Antibody Recognition of a Helical Face on Methylmalonyl-CoA Mutase

The surface covered here is a patch of helices together with the chain's C-terminal tail. It mixes greasy leucine and methionine side chains with acids, a few arginines and a histidine, so a binder needs both nonpolar cover and well-placed polar groups. The target is methylmalonyl-CoA mutase, an enzyme that converts methylmalonyl-CoA to succinyl-CoA with the help of a vitamin B12 cofactor. The binder is an antibody Fv, a paired heavy-chain and light-chain variable domain. None of these antibodies has been made or tested: the structures are computed, and so are the effects on binding.

Target sequence: MNAAVKPRILIGKPGLDGHDRGAKYVAQILRDAGFEVIYTGIRRSPEQIVDTAVQEDVAAIGLSLLSGAHLALFTRVLELLHDRGADDIVVFGGGTIPPKDIPRLKEMGVAEVFTPGTPARQIVAAIDDCLLHHSVM
Starting antibody: VH: EVQLLESGGDLIQPGGSLRLSCAASGVTVRKSKMSWVRQAPGKGLEWVSIIYTNGNTYYADSVKGRFTISRDNSKNTLYLQMHSLRAEDTAVYYCARNGPAFALDVWGKGTTVTVSS VL: DIVMTQSPSFLSASVGDRVTITCRASQGIDFWLAWYQQKPGKAPKLLIQAFNERYSGVPSRFSGSGSGTEFTLTISSLQPEDFATYYCQQFESKPWTFGQGTKVEIK

Structure prediction before any mutation:
């Protein structure tokens, strides 16, 4: 039995994307793993997502995006965190992000990008690892 | 308050070596993408090198194989080790922090390297 | 390498003028462009990131626009402190090249 308390994670769907089944699924996986999860709902602006993340003192933000405006939306979230001195908040992504854009997202500072086929255990393990490396380093 | 302060610039002969240092305060070098940029006298800006948070490094072709970017996270300091210096390496060298969209949002004051016989 | 070409290279203007500086890339750079201001003997300062996003603390008279290969820095009403050299820089592909600079002087 593991007694460790896992931190708070915000899950958001910025932009015009009205599909939230994947984001709710990831939120449930993380809750089952012991994380406290805040789900902001659909169509939140990058500013709203970052405001909530800072106000709630989350350890990570997960952005669930469809392709199209994903590079610009990730850029804006990362810039807002940077401008507020909140770079310690880990950002990860999911949804139908083109594989060719994953290297650029990681180069910008996105810690992990999960594809629709990523197993639940792998998502949890990757997030645990990212949060551990951030807190130690 | 974020500050970057370069040091180690000097007058040196062609073929010589120098190590530039960039002491950071108010920014954590370990958690930042960091670049070196240089400016030859009376000339424009030239990007030299970057080190990413994961330790990956990249260089302009003009310095590849001769320059090494590195950091000492315990000292919160960025370095540029320069070997086989040439006259065309004469410049003011700036360290700078890259933001998430890679723009250089914090700059040091610069340190001057002069390569002359 | 992506070549960044600024125009004009030199500009003479009066306080209060609207100033426009163009940066052209030799190939598409999406939104991966920044603008800097540099005064003599000083390090550059970031003005605009991601082609049109004003950096924190930068006066609202500075704006960026453009797309693809052509980008513009506009100063809506030139102030005495704006006389400087301006550089663009692309981040689409390494090496992350700068334009050659545009010097803005008092008429």
């Amino acid at each position: 039995m593991n007694a460790a308390v896992k931190p708070r994670i915000l899950i958001g769907k910025p932009g015009l994307d009205g599909h939230d089944r994947g984001a709710k699924y990831v939120a449930q996986i993380l809750r089952d793993a012991g994380f406290e999860v805040i789900y902001t709902g659909i169509r939140r602006s990058p500013e709203q997502i970052v405001d909530t993340a800072v106000q709630e003192d989350v350890a990570a933000i997960g952005l669930s995006l469809l392709s199209g405006a994903h590079l610009a939306l990730f850029t804006r979230v990362l810039e807002l965190l940077h401008d507020r001195g909140a770079d310690d908040i880990v950002v990860f992504g999911g949804g139908t992000i083109p594989p060719k854009d994953i290297p650029r997202l990681k180069e910008m500072g996105v810690a992990e990008v999960f594809t629709p086929g990523t197993p639940a255990r792998q998502i949890v393990a990757a997030i645990d690892d990212c949060l551990l490396h951030h807190s130690v380093m | 308050e974020v500050q970057l302060l370069e040091s180690g610039g000097d007058l040196i002969q062609p073929g010589g070596s120098l190590r530039l240092s960039c002491a950071a305060s108010g920014v954590t070098v370990r958690k930042s993408k960091m670049s070196w940029v240089r400016q030859a006298p009376g000339k424009g800006l030239e990007w030299v090198s970057i080190i990413y948070t994961n330790g990956n490094t990249y260089y302009a072709d003009s310095v590849k194989g001769r320059f090494t970017i590195s950091r000492d996270n315990s000292k919160n300091t960025l370095y540029l080790q320069m070997h086989s210096l040439r006259a065309e390496d004469t410049a003011v060298y700036y360290c700078a922090r890259n933001g998430p969209a890679f723009a250089l949002d914090v700059w040091g004051k610069g340190t001057t390297v002069t390569v002359s016989s | 390498d992506i070549v960044m070409t600024q125009s004009p290279s030199f500009l003479s203007a009066s306080v209060g003028d609207r100033v426009t500086i163009t940066c052209r890339a030799s190939q598409g750079i999406d939104f991966w462009l920044a603008w800097y201001q540099q005064k003599p003997g000083k390090a550059p300062k970031l003005l605009i990131q991601a082609f049109n996003e004003r950096y924190s603390g930068v006066p609202s008279r500075f704006s960026g626009s453009g797309s693809g290969t052509e980008f513009t820095l506009t100063i809506s009403s030139l102030q005495p402190e704006d006389f400087a050299t301006y550089y663009c820089q692309q981040f689409e592909s390494k090496p992350w090249t700068f334009g050659q600079g545009t010097k803005v002087e008092i008429k």

Numbering runs sequentially along each chain as shown. In the starting model, heavy-chain R97, P100 and D105 (CDR-H3) meet target H82, and P100 also covers L78 and E79. Heavy-chain F102 lies against R104, E107 and M108, while Y52 (CDR-H2) bonds to E107. Heavy-chain R30 and K33 (CDR-H1) reach the backbone of M137 and M108. On the light chain, F31 and W32 (CDR-L1) cover nonpolar ground around L71 and M108, E53 (CDR-L2) pairs with R76, and K94 (CDR-L3) pairs with E107. Each design below is compared with the running best, which at the outset is this antibody.

1. The mutation is light-chain F91Q, in CDR-L3. Predicted affinity falls sharply, and the running best stays as it is. F91 uses its backbone to hydrogen-bond target R104. With Q91 the model cannot settle the antibody on the surface, so there are no new contacts to compare. Glutamine is polar and lacks the aromatic ring, which may matter more to the loop than to the target directly.

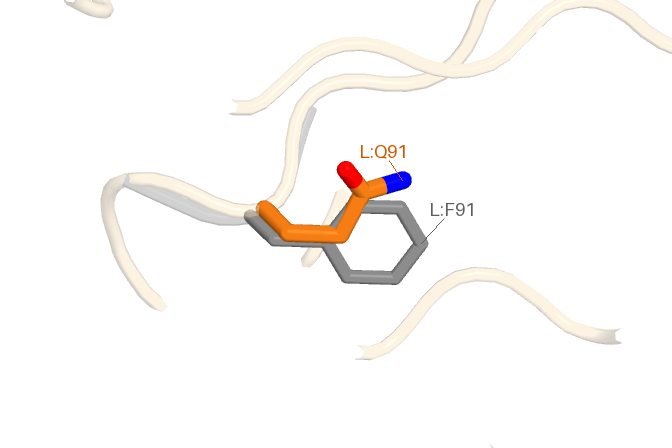
Light-chain F91Q, with the old side chain in gray and the new one in orange; target residues are blue in these close-ups, but none is near enough to be drawn here. Throughout, dashed lines are the polar contacts of just the one model drawn; some don't hold up in repeat predictions, and the text doesn't count them.

2. Heavy-chain R97H changes a CDR-H3 residue that hydrogen-bonds target H82 and lies against it. This design is far less likely to bind, by the model, and is not carried forward. No reliable placement emerges for H97. Histidine is shorter than arginine and usually uncharged, so it probably cannot replace arginine's reach and charge.

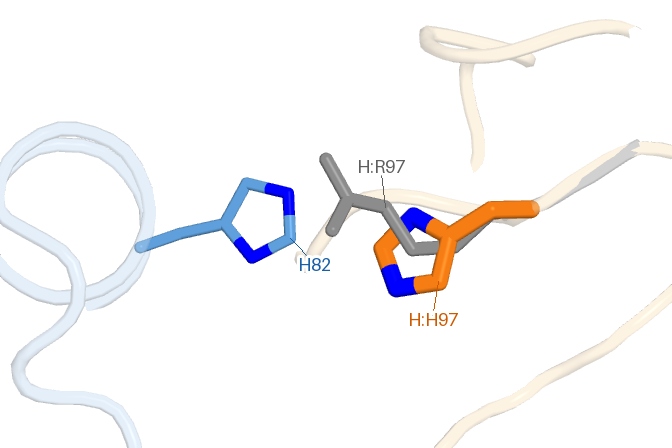
Heavy-chain R97H beside target H82, with the variant laid onto the earlier pose.

3. Four heavy-chain mutations come together: R30M/K33H in CDR-H1 and R97Q/P100V in CDR-H3. Predicted binding is greatly reduced, and the running best is kept. Before the change, R30 and K33 hydrogen-bond the backbone of M137 and M108, R97 holds H82, and P100 covers L78, E79 and H82. The variant has no dependable pose. Removing three long or charged polar side chains at once plausibly weakens the polar half of the interface, but the share of each mutation is unknown.

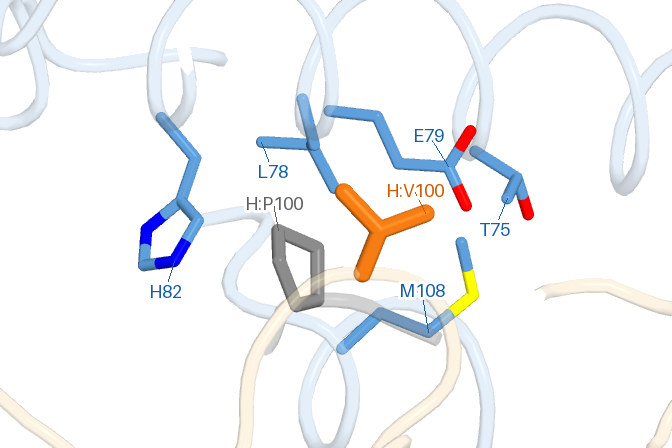
Heavy-chain P100V near target T75, L78, E79, H82 and M108, with the variant laid onto the earlier pose.

4. This design combines heavy-chain K31R (CDR-H1) with light-chain L33F (CDR-L1) and F91Y (CDR-L3). It is expected to hurt binding, and it is set aside. R31 gains a salt bridge with target D87, where K31 had only glancing contacts. F33, like L33, has no steady contact, and Y91 keeps the backbone bond to R104. Elsewhere, Y52 loses its hydrogen bond to E107, and R97 and P100 no longer lie against H82. The new charge pair probably does not repay those losses.

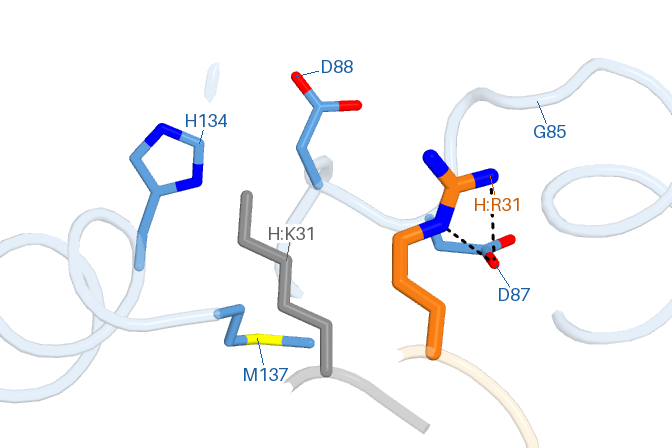
Heavy-chain K31R near target G85, D87, D88, H134 and M137.

5. Heavy-chain A101S/D105E (CDR-H3) joins light-chain E53N/Y55K (CDR-L2). Predicted affinity rises, and this becomes the running best. S101 hydrogen-bonds target E79, and E105 keeps the bond to H82 while also lying against it. E53 had paired with R76 but sat close to the like-charged E79; N53 instead hydrogen-bonds E79. K55 forms a salt bridge with D83. Removing a negative charge and adding a positive one likely suits this acidic stretch, though the four mutations cannot be ranked separately.

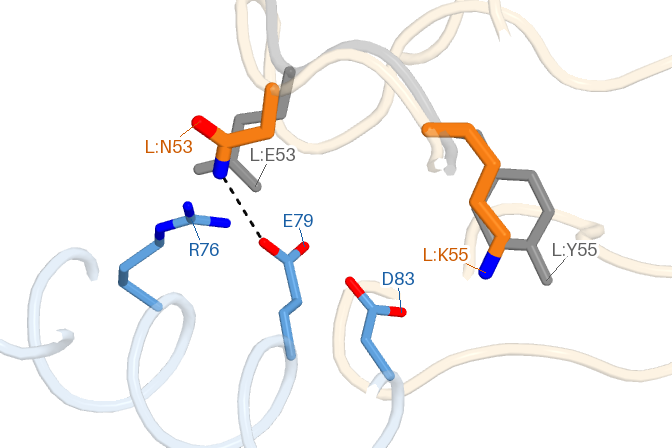
Light-chain E53N and Y55K near target R76, E79 and D83.

6. On the new background, light-chain F91H is tried alone. Predicted affinity is about the same, so the running best stays. F91 now only grazes R104, whereas H91 makes a backbone hydrogen bond to it, and E92 adds a salt bridge to the same arginine. In exchange, heavy-chain F102 leaves R104 and light-chain F31 leaves T75. These shifts may roughly cancel; histidine also keeps an aromatic ring at this position.

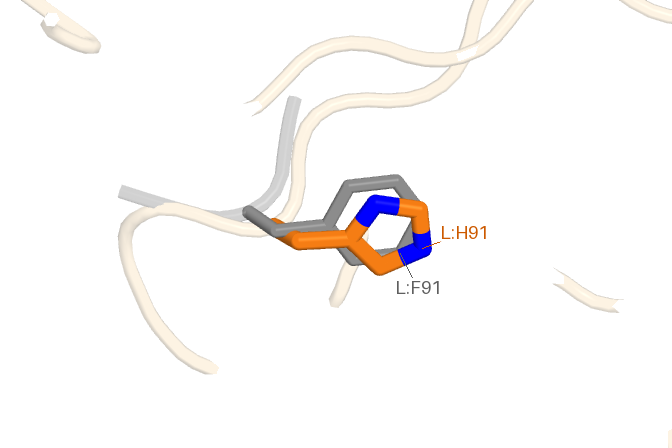
Light-chain F91H, with no target residue near enough to be drawn.

7. Heavy-chain P100K/F102E (CDR-H3) is combined with light-chain F91D (CDR-L3). The model rates this design far less likely to bind, and it is dropped. P100 had covered L78, E79 and H82, and F102 had covered R104, E107 and M108. No trustworthy pose remains. E102 would replace a greasy ring with a negative charge beside M108 and the acid E107, a probable mismatch even with R104 nearby, but the blame cannot be divided.

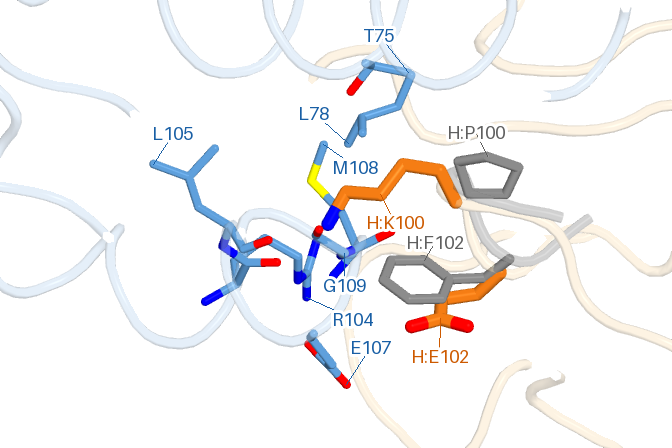
Heavy-chain P100K and F102E around target L78, R104, E107 and M108, with the variant laid onto the earlier pose.

8. Light-chain E92H changes the CDR-L3 residue next to position 91. Predicted binding is essentially unchanged, and the running best is retained. Both E92 and H92 hydrogen-bond target R104 through the backbone. Since that contact does not use the side chain, the swap probably costs little.

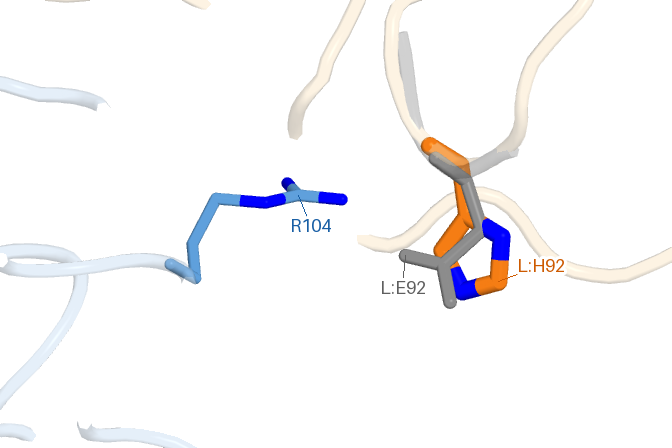
Light-chain E92H beside target R104.

9. Heavy-chain G99T adds a side chain within CDR-H3. Predicted affinity increases, and the mutation is carried forward in a new running best. Its own contact hardly changes: T99, like G99, only brushes H82. K33 now lies against M108, R97 loses a salt bridge with D87, and E105 comes close to the like-charged D83. These contacts do not explain the gain. Threonine is less flexible than glycine, so a steadier loop is one possibility.

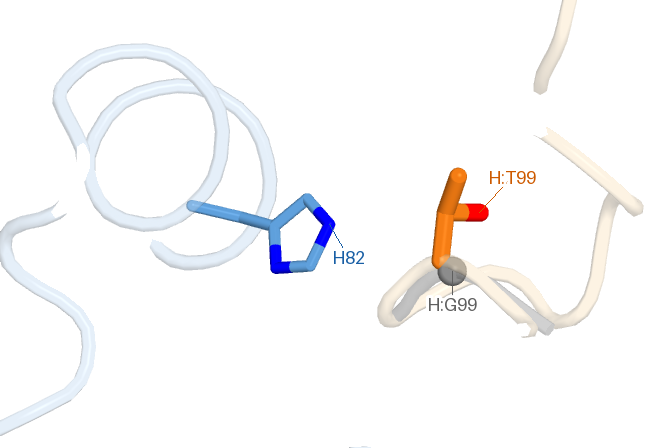
Heavy-chain G99T beside target H82.

10. Heavy-chain R97H/P100H (CDR-H3) comes with light-chain W32L (CDR-L1) and A50H (CDR-L2). Predicted affinity drops steeply, leaving the running best in place. P100 had covered L78, E79 and H82, and W32 had covered L71, R104 and M108; R97 and A50 made only light contact. The variant finds no stable placement in the model. Leucine is smaller than tryptophan and would probably cover less of the surface, but four mutations changed at once.

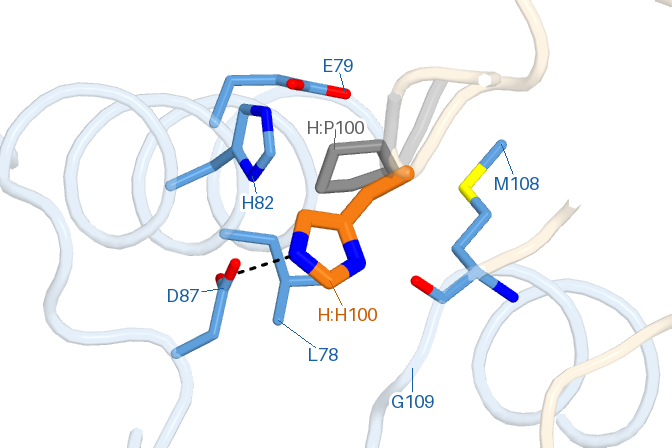
Heavy-chain P100H near target L78, E79, H82, D87, M108 and G109.

11. Light-chain F91H returns, now alongside T99. Again the predicted effect is close to neutral, and the running best does not change. Both F91 and H91 make the backbone hydrogen bond to R104. K33 trades its packing on M108 for a hydrogen bond to the backbone of E107. S101 swaps its bond with E79 for a backbone bond to R104. W32 reaches T75, while F102 leaves M108. The gains and losses appear to offset each other.

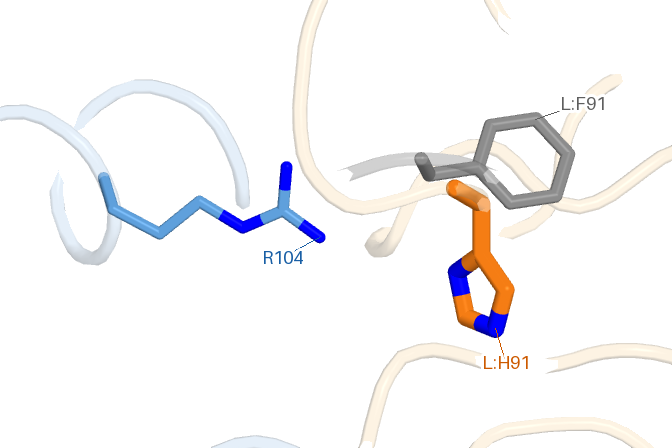
Light-chain F91H beside target R104.

12. Heavy-chain Y52L (CDR-H2) and R97K/S101H (CDR-H3) are joined by light-chain W96A (CDR-L3). This design is expected to hurt binding badly and is rejected. L52 still lies against E107 but loses the hydrogen bond, probably because leucine has no polar group to offer that acid. K97 only grazes H82, H101 exchanges its bond with E79 for contact with T75, and A96 loses a slight touch on E107. W32 also leaves L71. No single mutation can be held responsible.

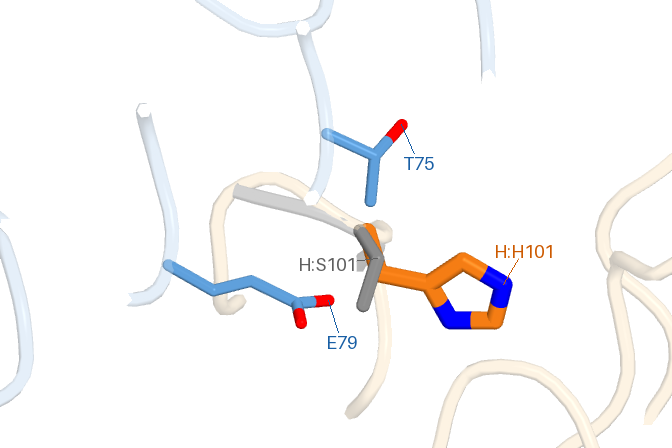
Heavy-chain S101H near target T75 and E79.

13. Three light-chain mutations are made: F31Y (CDR-L1), N52G (CDR-L2) and F91H (CDR-L3). Predicted binding is improved, and all three enter the running best. Y31 gives up F31's packing on L71, A72 and T75, G52 touches nothing steadily, and H91 keeps the backbone bond to R104. On the heavy chain, K33 loses M108 and S101 loses E79, but Y52 now covers M137 and T53 bonds to V136 and M137. F91H alone was neutral on this same background, so the gain seems to need F31Y, N52G or the combination. The contacts do not show how these changes lead to the new hold on the tail.

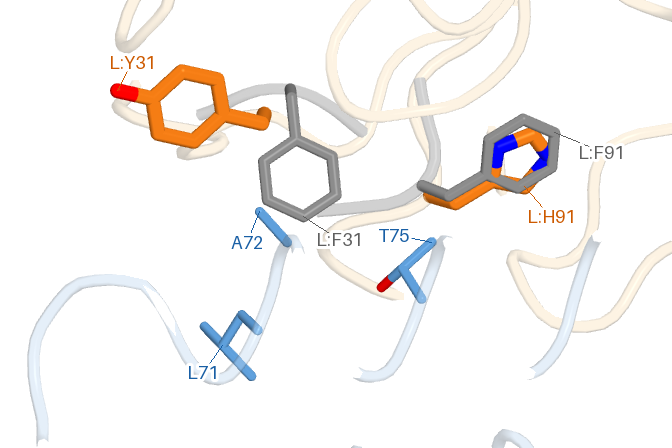
Light-chain F31Y and F91H near target L71, A72 and T75.

14. Heavy-chain N98L/P100Y (CDR-H3) is paired with light-chain N53Q (CDR-L2) and E92A (CDR-L3). The model predicts much weaker binding, and the running best stands. Y100 keeps L78 and H82 and adds a hydrogen bond to D87, while L98 still only brushes H82. R97 regains H82. Against this, Q53 moves from E79 to R76, A92 loses both the backbone bond and the salt bridge to R104, and T53 releases V136 and M137. Alanine has no charge to pair with R104, a likely part of the loss, though not separable from the rest.

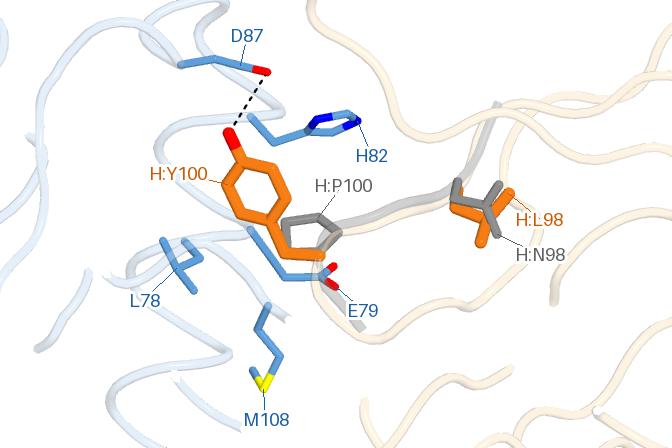
Heavy-chain P100Y and N98L near target L78, E79, H82, D87 and M108.

The overall best is therefore the design with F31Y/N52G/F91H, built on the earlier gains. Its predicted affinity is far above that of the starting antibody.

Final antibody: VH: EVQLLESGGDLIQPGGSLRLSCAASGVTVRKSKMSWVRQAPGKGLEWVSIIYTNGNTYYADSVKGRFTISRDNSKNTLYLQMHSLRAEDTAVYYCARNTPSFALEVWGKGTTVTVSS VL: DIVMTQSPSFLSASVGDRVTITCRASQGIDYWLAWYQQKPGKAPKLLIQAFGNRKSGVPSRFSGSGSGTEFTLTISSLQPEDFATYYCQQHESKPWTFGQGTKVEIK

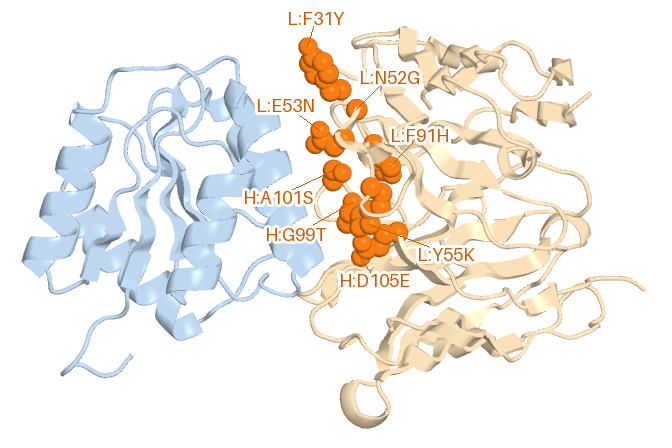
The whole final complex, with the target pale blue, the antibody pale orange, and side chains that differ from the start shown as orange spheres.

The predictions favor a binder that matches each part of this surface in kind. Around L71, L78 and M108, the final model relies on nonpolar or aromatic cover from light-chain W32 and F51 and heavy-chain P100 and F102. Every replacement of P100 or W32, and the acid tried at F102, came in a group that fared much worse, so keeping them is prudent rather than proven. The acids E79, D83 and E107 are met by light-chain N53, K55 and K94 and by heavy-chain Y52: polar or positive side chains suit them, and extra negative charge nearby is a risk. H82 accepts the longer acid E105. R104 is held by the backbone at light-chain 91 and 92, where histidine is tolerated at either position, but glutamine at 91 is strongly disfavored. Heavy-chain R97 is best left alone, since histidine there was harmful by itself. Threonine at heavy-chain 99 helps without a clear contact to explain it, and T53 offers a useful grip on the tail at V136 and M137.